Researcher: The surface this minibinder covers is a stretch of strands and flanking loops on a GNAT acetyltransferase domain-containing protein from Butyrivibrio.

The target sequence is: MDIKLVSENEIDNALDLIIRVFMEFEAPDYSEEGVDSFVNDIIKNDDFRRGCLTGQFKMYGAFDGKKIVAVMTMRKTSHIMLAFVDRDYQRQGIGKRLFEYICNDIRSNNDDIYEITVNSSPYGEKFYTSLRFIRISEEQEKHGIKYIPMVYKLKEFNRY

The 92-residue starting binder is: MTKEEEIEYVKFVIKQVKKKLKEVEEEKDSYYYIYASYQVAVSLNYVPNLEKYKELLELKEEAEKIDSKEELIKVIKKIIKKLEEILKELEK

In silico complex, binder last:
């Protein structure tokens, strides 16, 4: 299992994985408008794809050989924008290993980042809780998308 | 916690909130402000004795209910102003 940034020849498979897992596990909790917005205004948006390839978004993948089986995408370094694990690879600790890889990358390259945040889907909340994320507030809905804001403490602020 | 330590924590929070303000002002993505509001709220948890600053707690709660980029910018600026007032009092 290799963990790395998704490259240009890998990104379409990563985006396909995101859509498949979203449609199966998360879409039932969204309105038709929210599903359309996620798929067409975000995942299939050419600006998003380009942003992943130019480093505006950091898209990390876990690979079983050449097959991408998990994706986690970071925005502004410390915000999880997307996190999806292939159905057949769930509950094998792959999402945790991917997150830990990203945490180590952030710690190595940033001395002023203390927390990681996510706006979790209702489906995804159990995953983030298992990683020790805590709710910031109750479930919200904006623009047809349901989410639960959560935070993970990456390191302690300890100057003394 | 010493007074010098309190001052350093408040300075840290001011720096983090100002960084987030700049990011919100520069960001073109229509959904970014939603993410930023919670990061601002979380940064405020580093303010020592936060429970004693009623206005700051009200601003933190207001930030979590923001419906637009422009509203968030206004709330963040109020948060920065209050944090700077707290710092000035601590530095007396």
């Amino acid at each position: 299992m290799d963990i790395k940034l998704v490259s240009e020849n890998e990104i379409d498979n990563a985006l396909d994985l995101i859509i498949r897992v979203f449609m199966e596990f998360e879409a039932p909790d969204y309105s038709e408008e929210g599903v359309d917005s996620f798929v067409n205004d975000i995942i299939k948006n050419d600006d998003f794809r380009r942003g992943c390839l130019t480093g505006q978004f950091k898209m990390y993948g876990a690979f079983d050989g050449k097959k991408i089986v998990a994706v986690m995408t970071m925005r502004k370094t410390s915000h999880i924008m997307l996190a999806f694990v292939d159905r057949d690879y769930q509950r094998q600790g792959i999402g945790k290993r991917l997150f830990e890889y990203i945490c180590n990358d952030i710690r190595s390259n940033n001395d002023d980042i203390y927390e990681i945040t996510v706006n979790s889907s209702p489906y995804g909340e159990k995953f983030y809780t298992s990683l020790r994320f805590i709710r910031i507030s109750e479930e919200q809905e904006k623009h047809g998308i349901k989410y639960i804001p959560m935070v993970y403490k990456l390191k302690e602020f300890n100057r003394y | 916690m010493t007074k010098e330590e309190e001052i350093e924590y408040v300075k840290f929070v001011i720096k983090q909130v100002k960084k987030k303000l700049k990011e919100v002002e520069e960001e073109k993505d229509s959904y970014y402000y939603i993410y930023a509001s919670y990061q601002v709220a979380v940064s405020l948890n580093y303010v020592p004795n936060l429970e004693k600053y009623k206005e700051l707690l009200e601003l933190k709660e207001e930030a979590e209910k923001i419906d637009s980029k422009e509203e968030l910018i206004k709330v963040i600026k109020k948060i920065i102003k209050k944090l700077e007032e707290i710092l000035k009092e601590l530095e007396k």

How do they meet?

Modeller: The binder's second helix lies across the strands, while its first runs along loops near the target's C-terminus. All structures and shifts in binding here are computed from modelled interfaces, not measured. Each mutant is compared with the template, the best design so far.

Researcher: What happens with arginine in place of Val42, in the second helix?

Modeller: Predicted affinity decreases. Valine rests against the target's Glu115 and Ile136, whereas the mutant has no reliable placement. A long, charged side chain probably fits poorly here, despite the nearby glutamate.

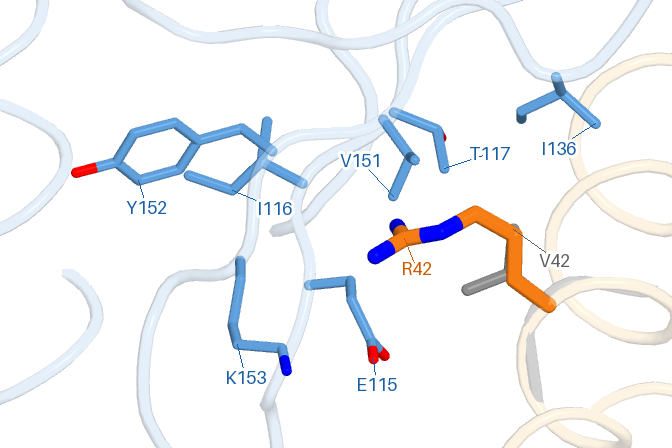
Arginine (orange) in place of Val42 (gray), overlaid on the template's pose, with target residues including Glu115, Ile136 and Val151 in blue. In every panel, a dashed line is a polar contact in that particular model; the text counts only contacts that most of the models share.

Researcher: And isoleucine in place of Phe12, in the first helix?

Modeller: This decreases predicted affinity. Phenylalanine nestles against the target's Tyr114 and Phe157. The mutant's position is uncertain, but a smaller, branched side chain may cover those rings less well.

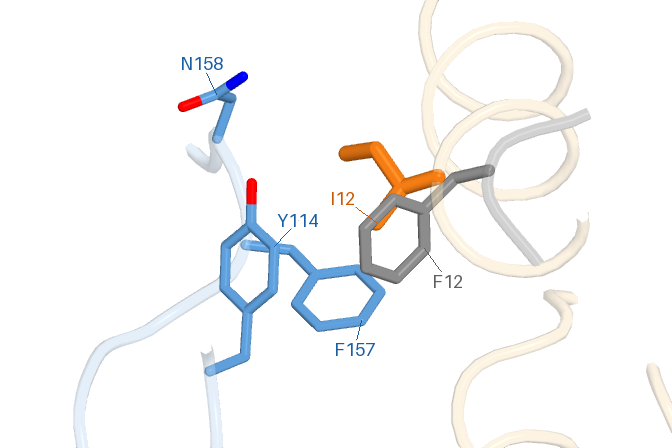
Isoleucine in place of Phe12, with target Tyr114, Phe157 and Asn158.

Researcher: What about histidine in place of Gln16, one turn along?

Modeller: Predicted affinity decreases. Glutamine hydrogen-bonds to the backbone of target Asp112. A stiffer ring may miss that bond, though the mutant's modelled complex is too uncertain to tell.

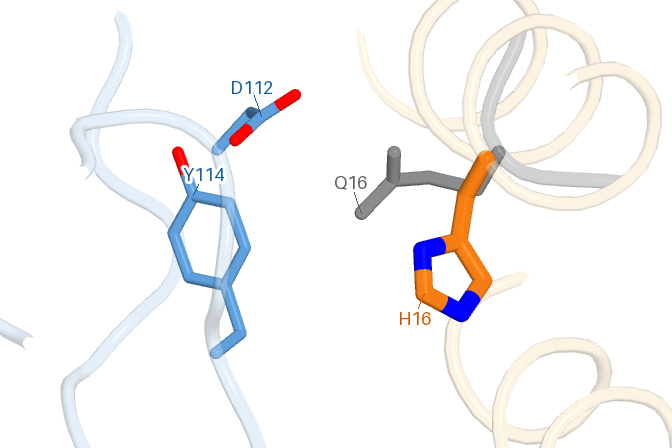
Histidine in place of Gln16, with target Asp112 and Tyr114.

Researcher: How does leucine in place of Tyr35, in the second helix, fare?

Modeller: Its predicted affinity decreases. Tyrosine lies against the target's Arg75, His79 and Asn119. No dependable arrangement emerges with leucine, whose branched hydrocarbon may be a poor match for this patch.

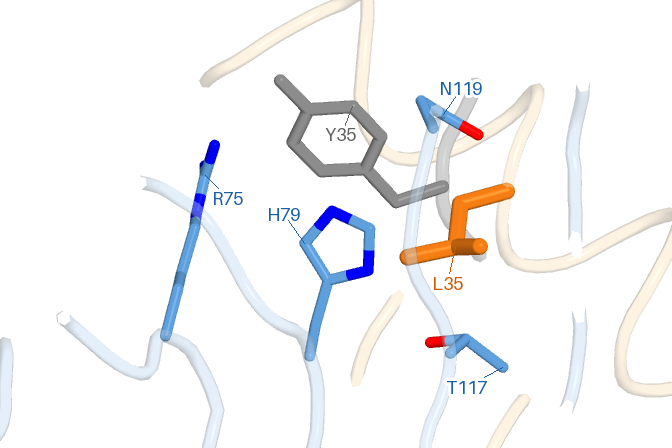
Leucine in place of Tyr35, with target Arg75, His79, Thr117 and Asn119.

Researcher: And arginine in place of Asp29, in the loop before that helix?

Modeller: The change decreases predicted affinity. Aspartate forms a salt bridge with target Arg75. Reversing the charge presumably brings repulsion, and the mutant cannot be placed with confidence.

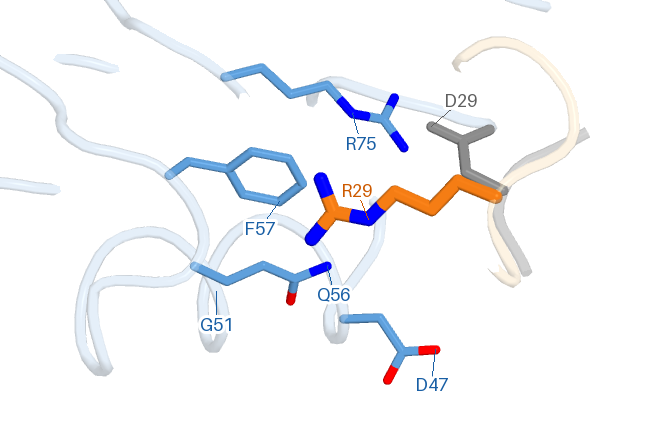
Arginine in place of Asp29, overlaid on the template's pose, with target residues including Asp47, Phe57 and Arg75.

Researcher: What does histidine in place of Asp67, in a later loop, do?

Modeller: Predicted affinity increases, and this mutant becomes the template. Aspartate only grazes target Lys142, histidine has no lasting contact, and binder Tyr35 loses its packing against target Asn119. The contacts do not explain the gain.

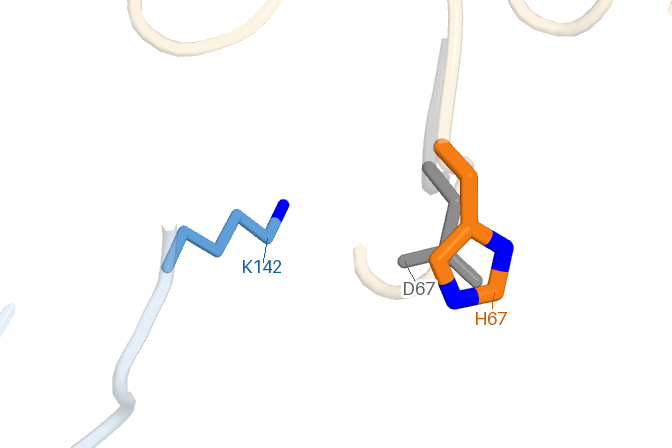
Histidine in place of Asp67, with target Lys142.

Researcher: And asparagine in place of Gln39, in the second helix?

Modeller: Predicted affinity decreases sharply. Glutamine hydrogen-bonds to the target's Ser78 and Thr117. Asparagine carries the same amide on a chain one carbon shorter, so reach is the likely problem, although this mutant's placement is unresolved.

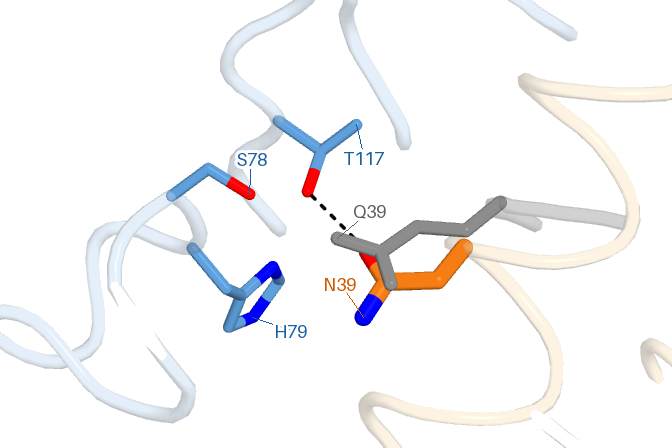
Asparagine in place of Gln39, with target Ser78, His79 and Thr117.

Researcher: What about valine in place of Ile66, beside the new histidine?

Modeller: Predicted affinity increases, so the template now carries Val66 and His67. Both isoleucine and valine make a backbone hydrogen bond to target Lys142, leaving the benefit of the smaller side chain unexplained.

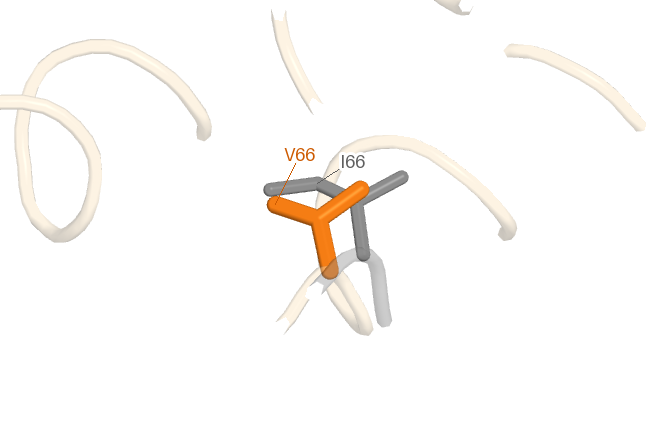
Valine in place of Ile66, with no target residue close enough to be drawn.

Researcher: How about tryptophan in place of Val42?

Modeller: It decreases predicted affinity. In this template, valine touches the target's Glu115, Ile136 and Val151. Tryptophan keeps the latter two, adds Ile134 and hydrogen-bonds to Glu115, while binder Tyr35 regains target Asn119. However, binder Gln39 and Glu64 lose hydrogen bonds to target Ser78 and Lys142 respectively, and binder Tyr46 leaves target Phe157. Together with the arginine result, this suggests that bulk here disturbs the wider fit.

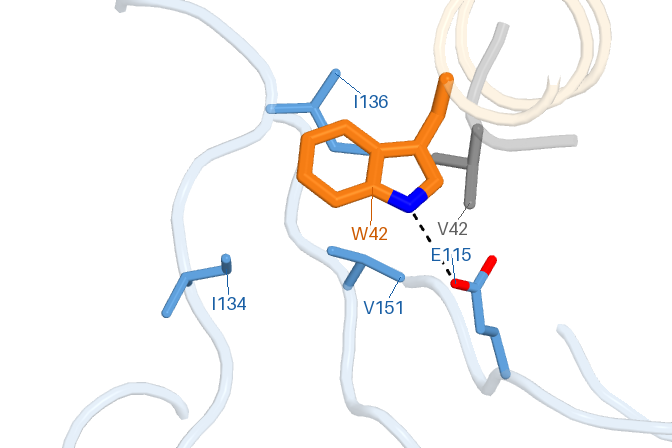
Tryptophan in place of Val42, with target Glu115, Ile134, Ile136 and Val151.

Researcher: And glutamate in place of Tyr9, in the first helix?

Modeller: There is a large decrease in predicted affinity. Tyrosine leans on target Phe157, and the mutant yields no trustworthy complex. A carboxylate is probably a poor partner for that hydrophobic ring.

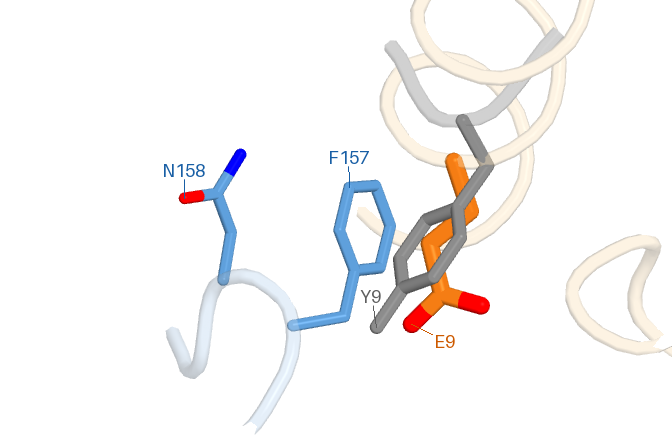
Glutamate in place of Tyr9, with target Phe157 and Asn158.

Researcher: What comes of lysine in place of Tyr38, in the second helix?

Modeller: Predicted affinity decreases steeply. Tyrosine sits among the target's Asn119, Ile136, Tyr147 and Pro149, and hydrogen-bonds to Tyr147. Where the mutant sits is unclear, but a flexible, charged chain seems unlikely to replace both ring and hydroxyl.

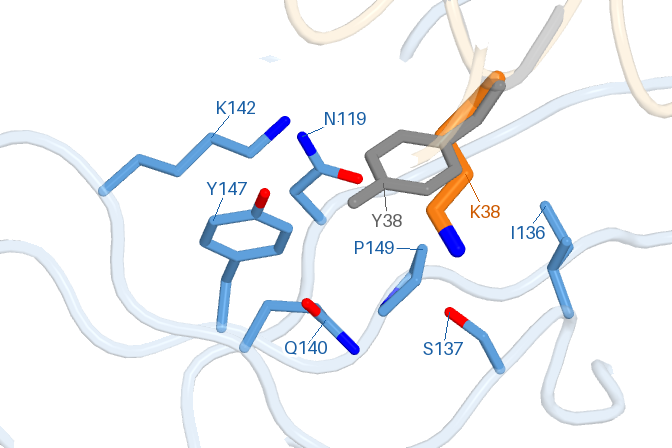
Lysine in place of Tyr38, overlaid on the template's pose, with target residues including Asn119, Ile136, Tyr147 and Pro149.

Researcher: And asparagine in place of Gln39, now that the template includes Val66?

Modeller: Again predicted affinity decreases greatly. This time the contacts are discernible: asparagine keeps the hydrogen bond to target Thr117 but loses Ser78, consistent with insufficient reach. Binder Tyr35 also loses its packing against target Arg75, and binder Tyr38 its hydrogen bond to target Tyr147.

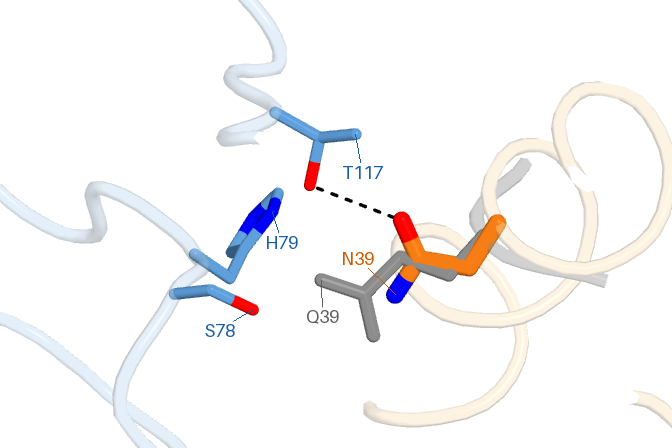
Asparagine in place of Gln39, with target Ser78, His79 and Thr117.

Researcher: What about histidine in place of Glu8, in the first helix?

Modeller: Predicted affinity decreases substantially, and the mutant lacks a credible placement. Glutamate only brushes target Phe157 in this template, which hardly explains the loss. Its salt bridge to target Arg159 in the starting design hints that charge may matter.

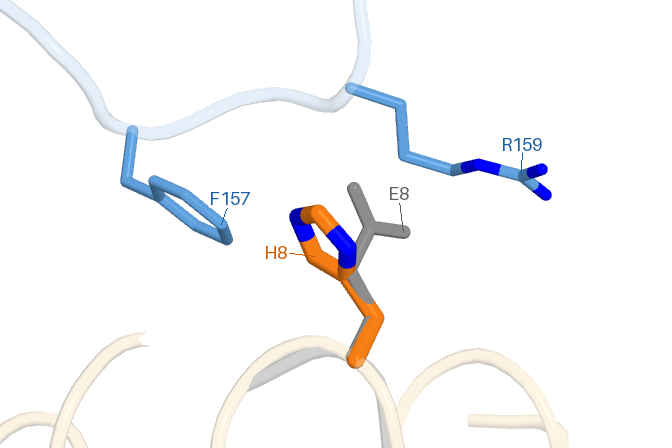
Histidine in place of Glu8, overlaid on the template's pose, with target Phe157 and Arg159.

Researcher: And tryptophan in place of Tyr33, early in the second helix?

Modeller: That sharply decreases predicted affinity. Tyrosine hydrogen-bonds to target His143. The mutant's contacts are uncertain, and either the missing hydroxyl or the larger ring could be responsible.

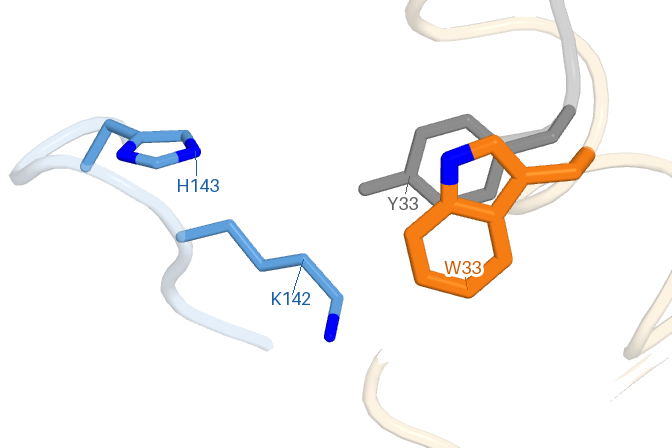
Tryptophan in place of Tyr33, with target Lys142 and His143.

Researcher: How does phenylalanine in place of Tyr46, late in that helix, compare?

Modeller: Predicted affinity decreases. The ring still meets the target's Glu115 and Phe157, and adds Tyr114, but the hydrogen bond to Glu115 disappears. The hydroxyl appears to be worth more than the added packing.

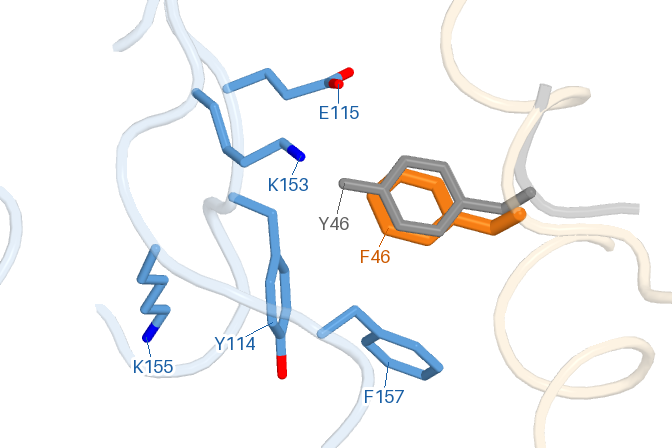
Phenylalanine in place of Tyr46, with target residues including Tyr114, Glu115 and Phe157.

Researcher: And tyrosine in place of Glu23, in the first helix?

Modeller: The result is a decrease in predicted affinity. Glutamate scarcely reaches target Lys76, whereas tyrosine lies against it, and binder Lys19 gains a hydrogen bond to the backbone of target Asp112. But binder Gln39 loses its bond to target Ser78, which may outweigh those gains.

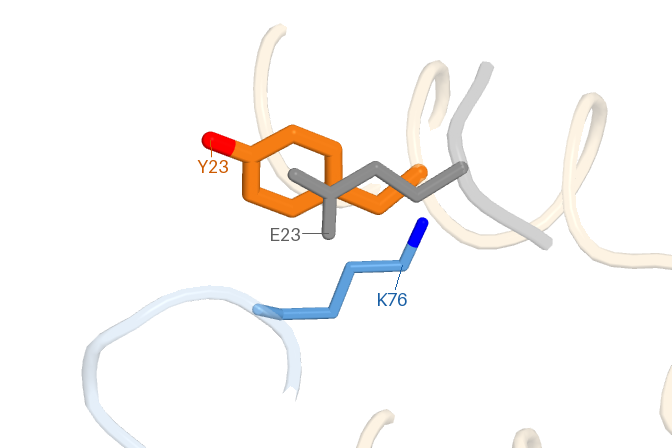
Tyrosine in place of Glu23, with target Lys76.

Researcher: What happens with proline in place of Tyr35?

Modeller: Predicted affinity increases greatly, and the change is kept. Tyrosine hydrogen-bonds to target Arg75 and rests against it and His79, while proline touches only His79. The contacts alone do not explain this. Since leucine lowers predicted affinity on the starting template, simply removing the ring seems insufficient. Proline often disrupts helices, but near the start of this one, its compact shape or backbone constraint may help the binder settle.

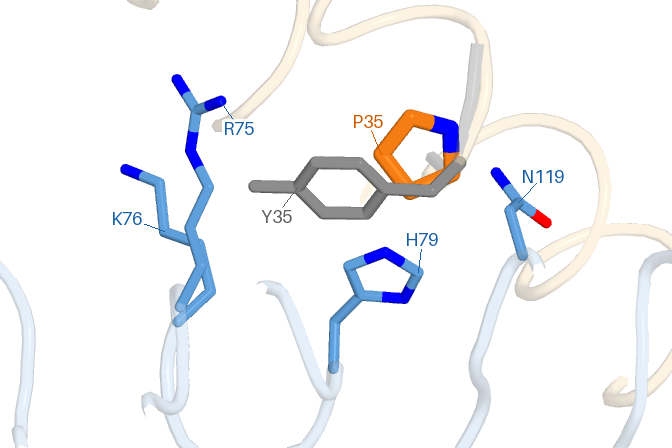
Proline in place of Tyr35, with target Arg75, Lys76, His79 and Asn119.

Researcher: Which design ranks highest overall?

Modeller: The one combining Pro35, Val66 and His67. Its interface is confidently modelled, and its predicted affinity is far above the starting design's.

Its sequence is: MTKEEEIEYVKFVIKQVKKKLKEVEEEKDSYYYIPASYQVAVSLNYVPNLEKYKELLELKEEAEKVHSKEELIKVIKKIIKKLEEILKELEK

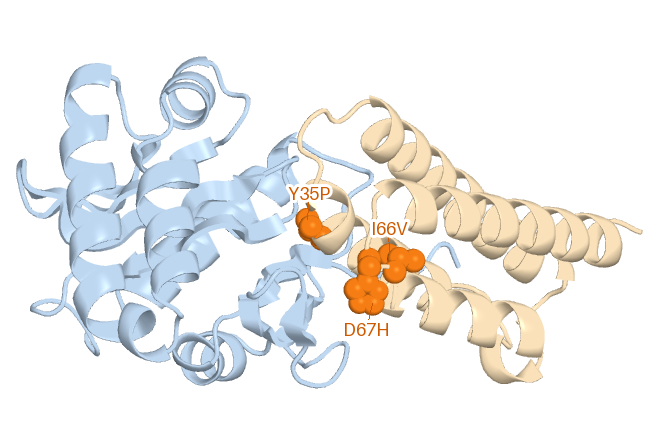
The whole final complex, with the target pale blue, the binder pale orange, and binder Pro35, Val66 and His67 as orange spheres.

Researcher: So what does this target want from a binder?

Modeller: Along the second helix, the predictions favor Tyr38 against the target's Ile136, Tyr147 and Pro149, and a compact Val42 against its Glu115, Ile136 and Val151. They favor precise hydrogen bonds too: Gln39 reaching target Ser78 and Thr117, Tyr33 reaching target His143, and Tyr46 reaching target Glu115.

In the first helix and following loop, they favor aromatic Tyr9 and Phe12 at target Phe157, Gln16 at the backbone of target Asp112, and acidic Asp29 facing target Arg75. The binder's Glu8, Pro35, Val66 and His67 are also preferred, for reasons the contacts leave open.

They argue against bulk at binder position 42, a shorter amide at 39, a positive charge at 29, and charged replacements for the rings at 9 and 38. Added packing appears to be a poor trade when it costs the second helix's hydrogen bonds to target Ser78 or Glu115.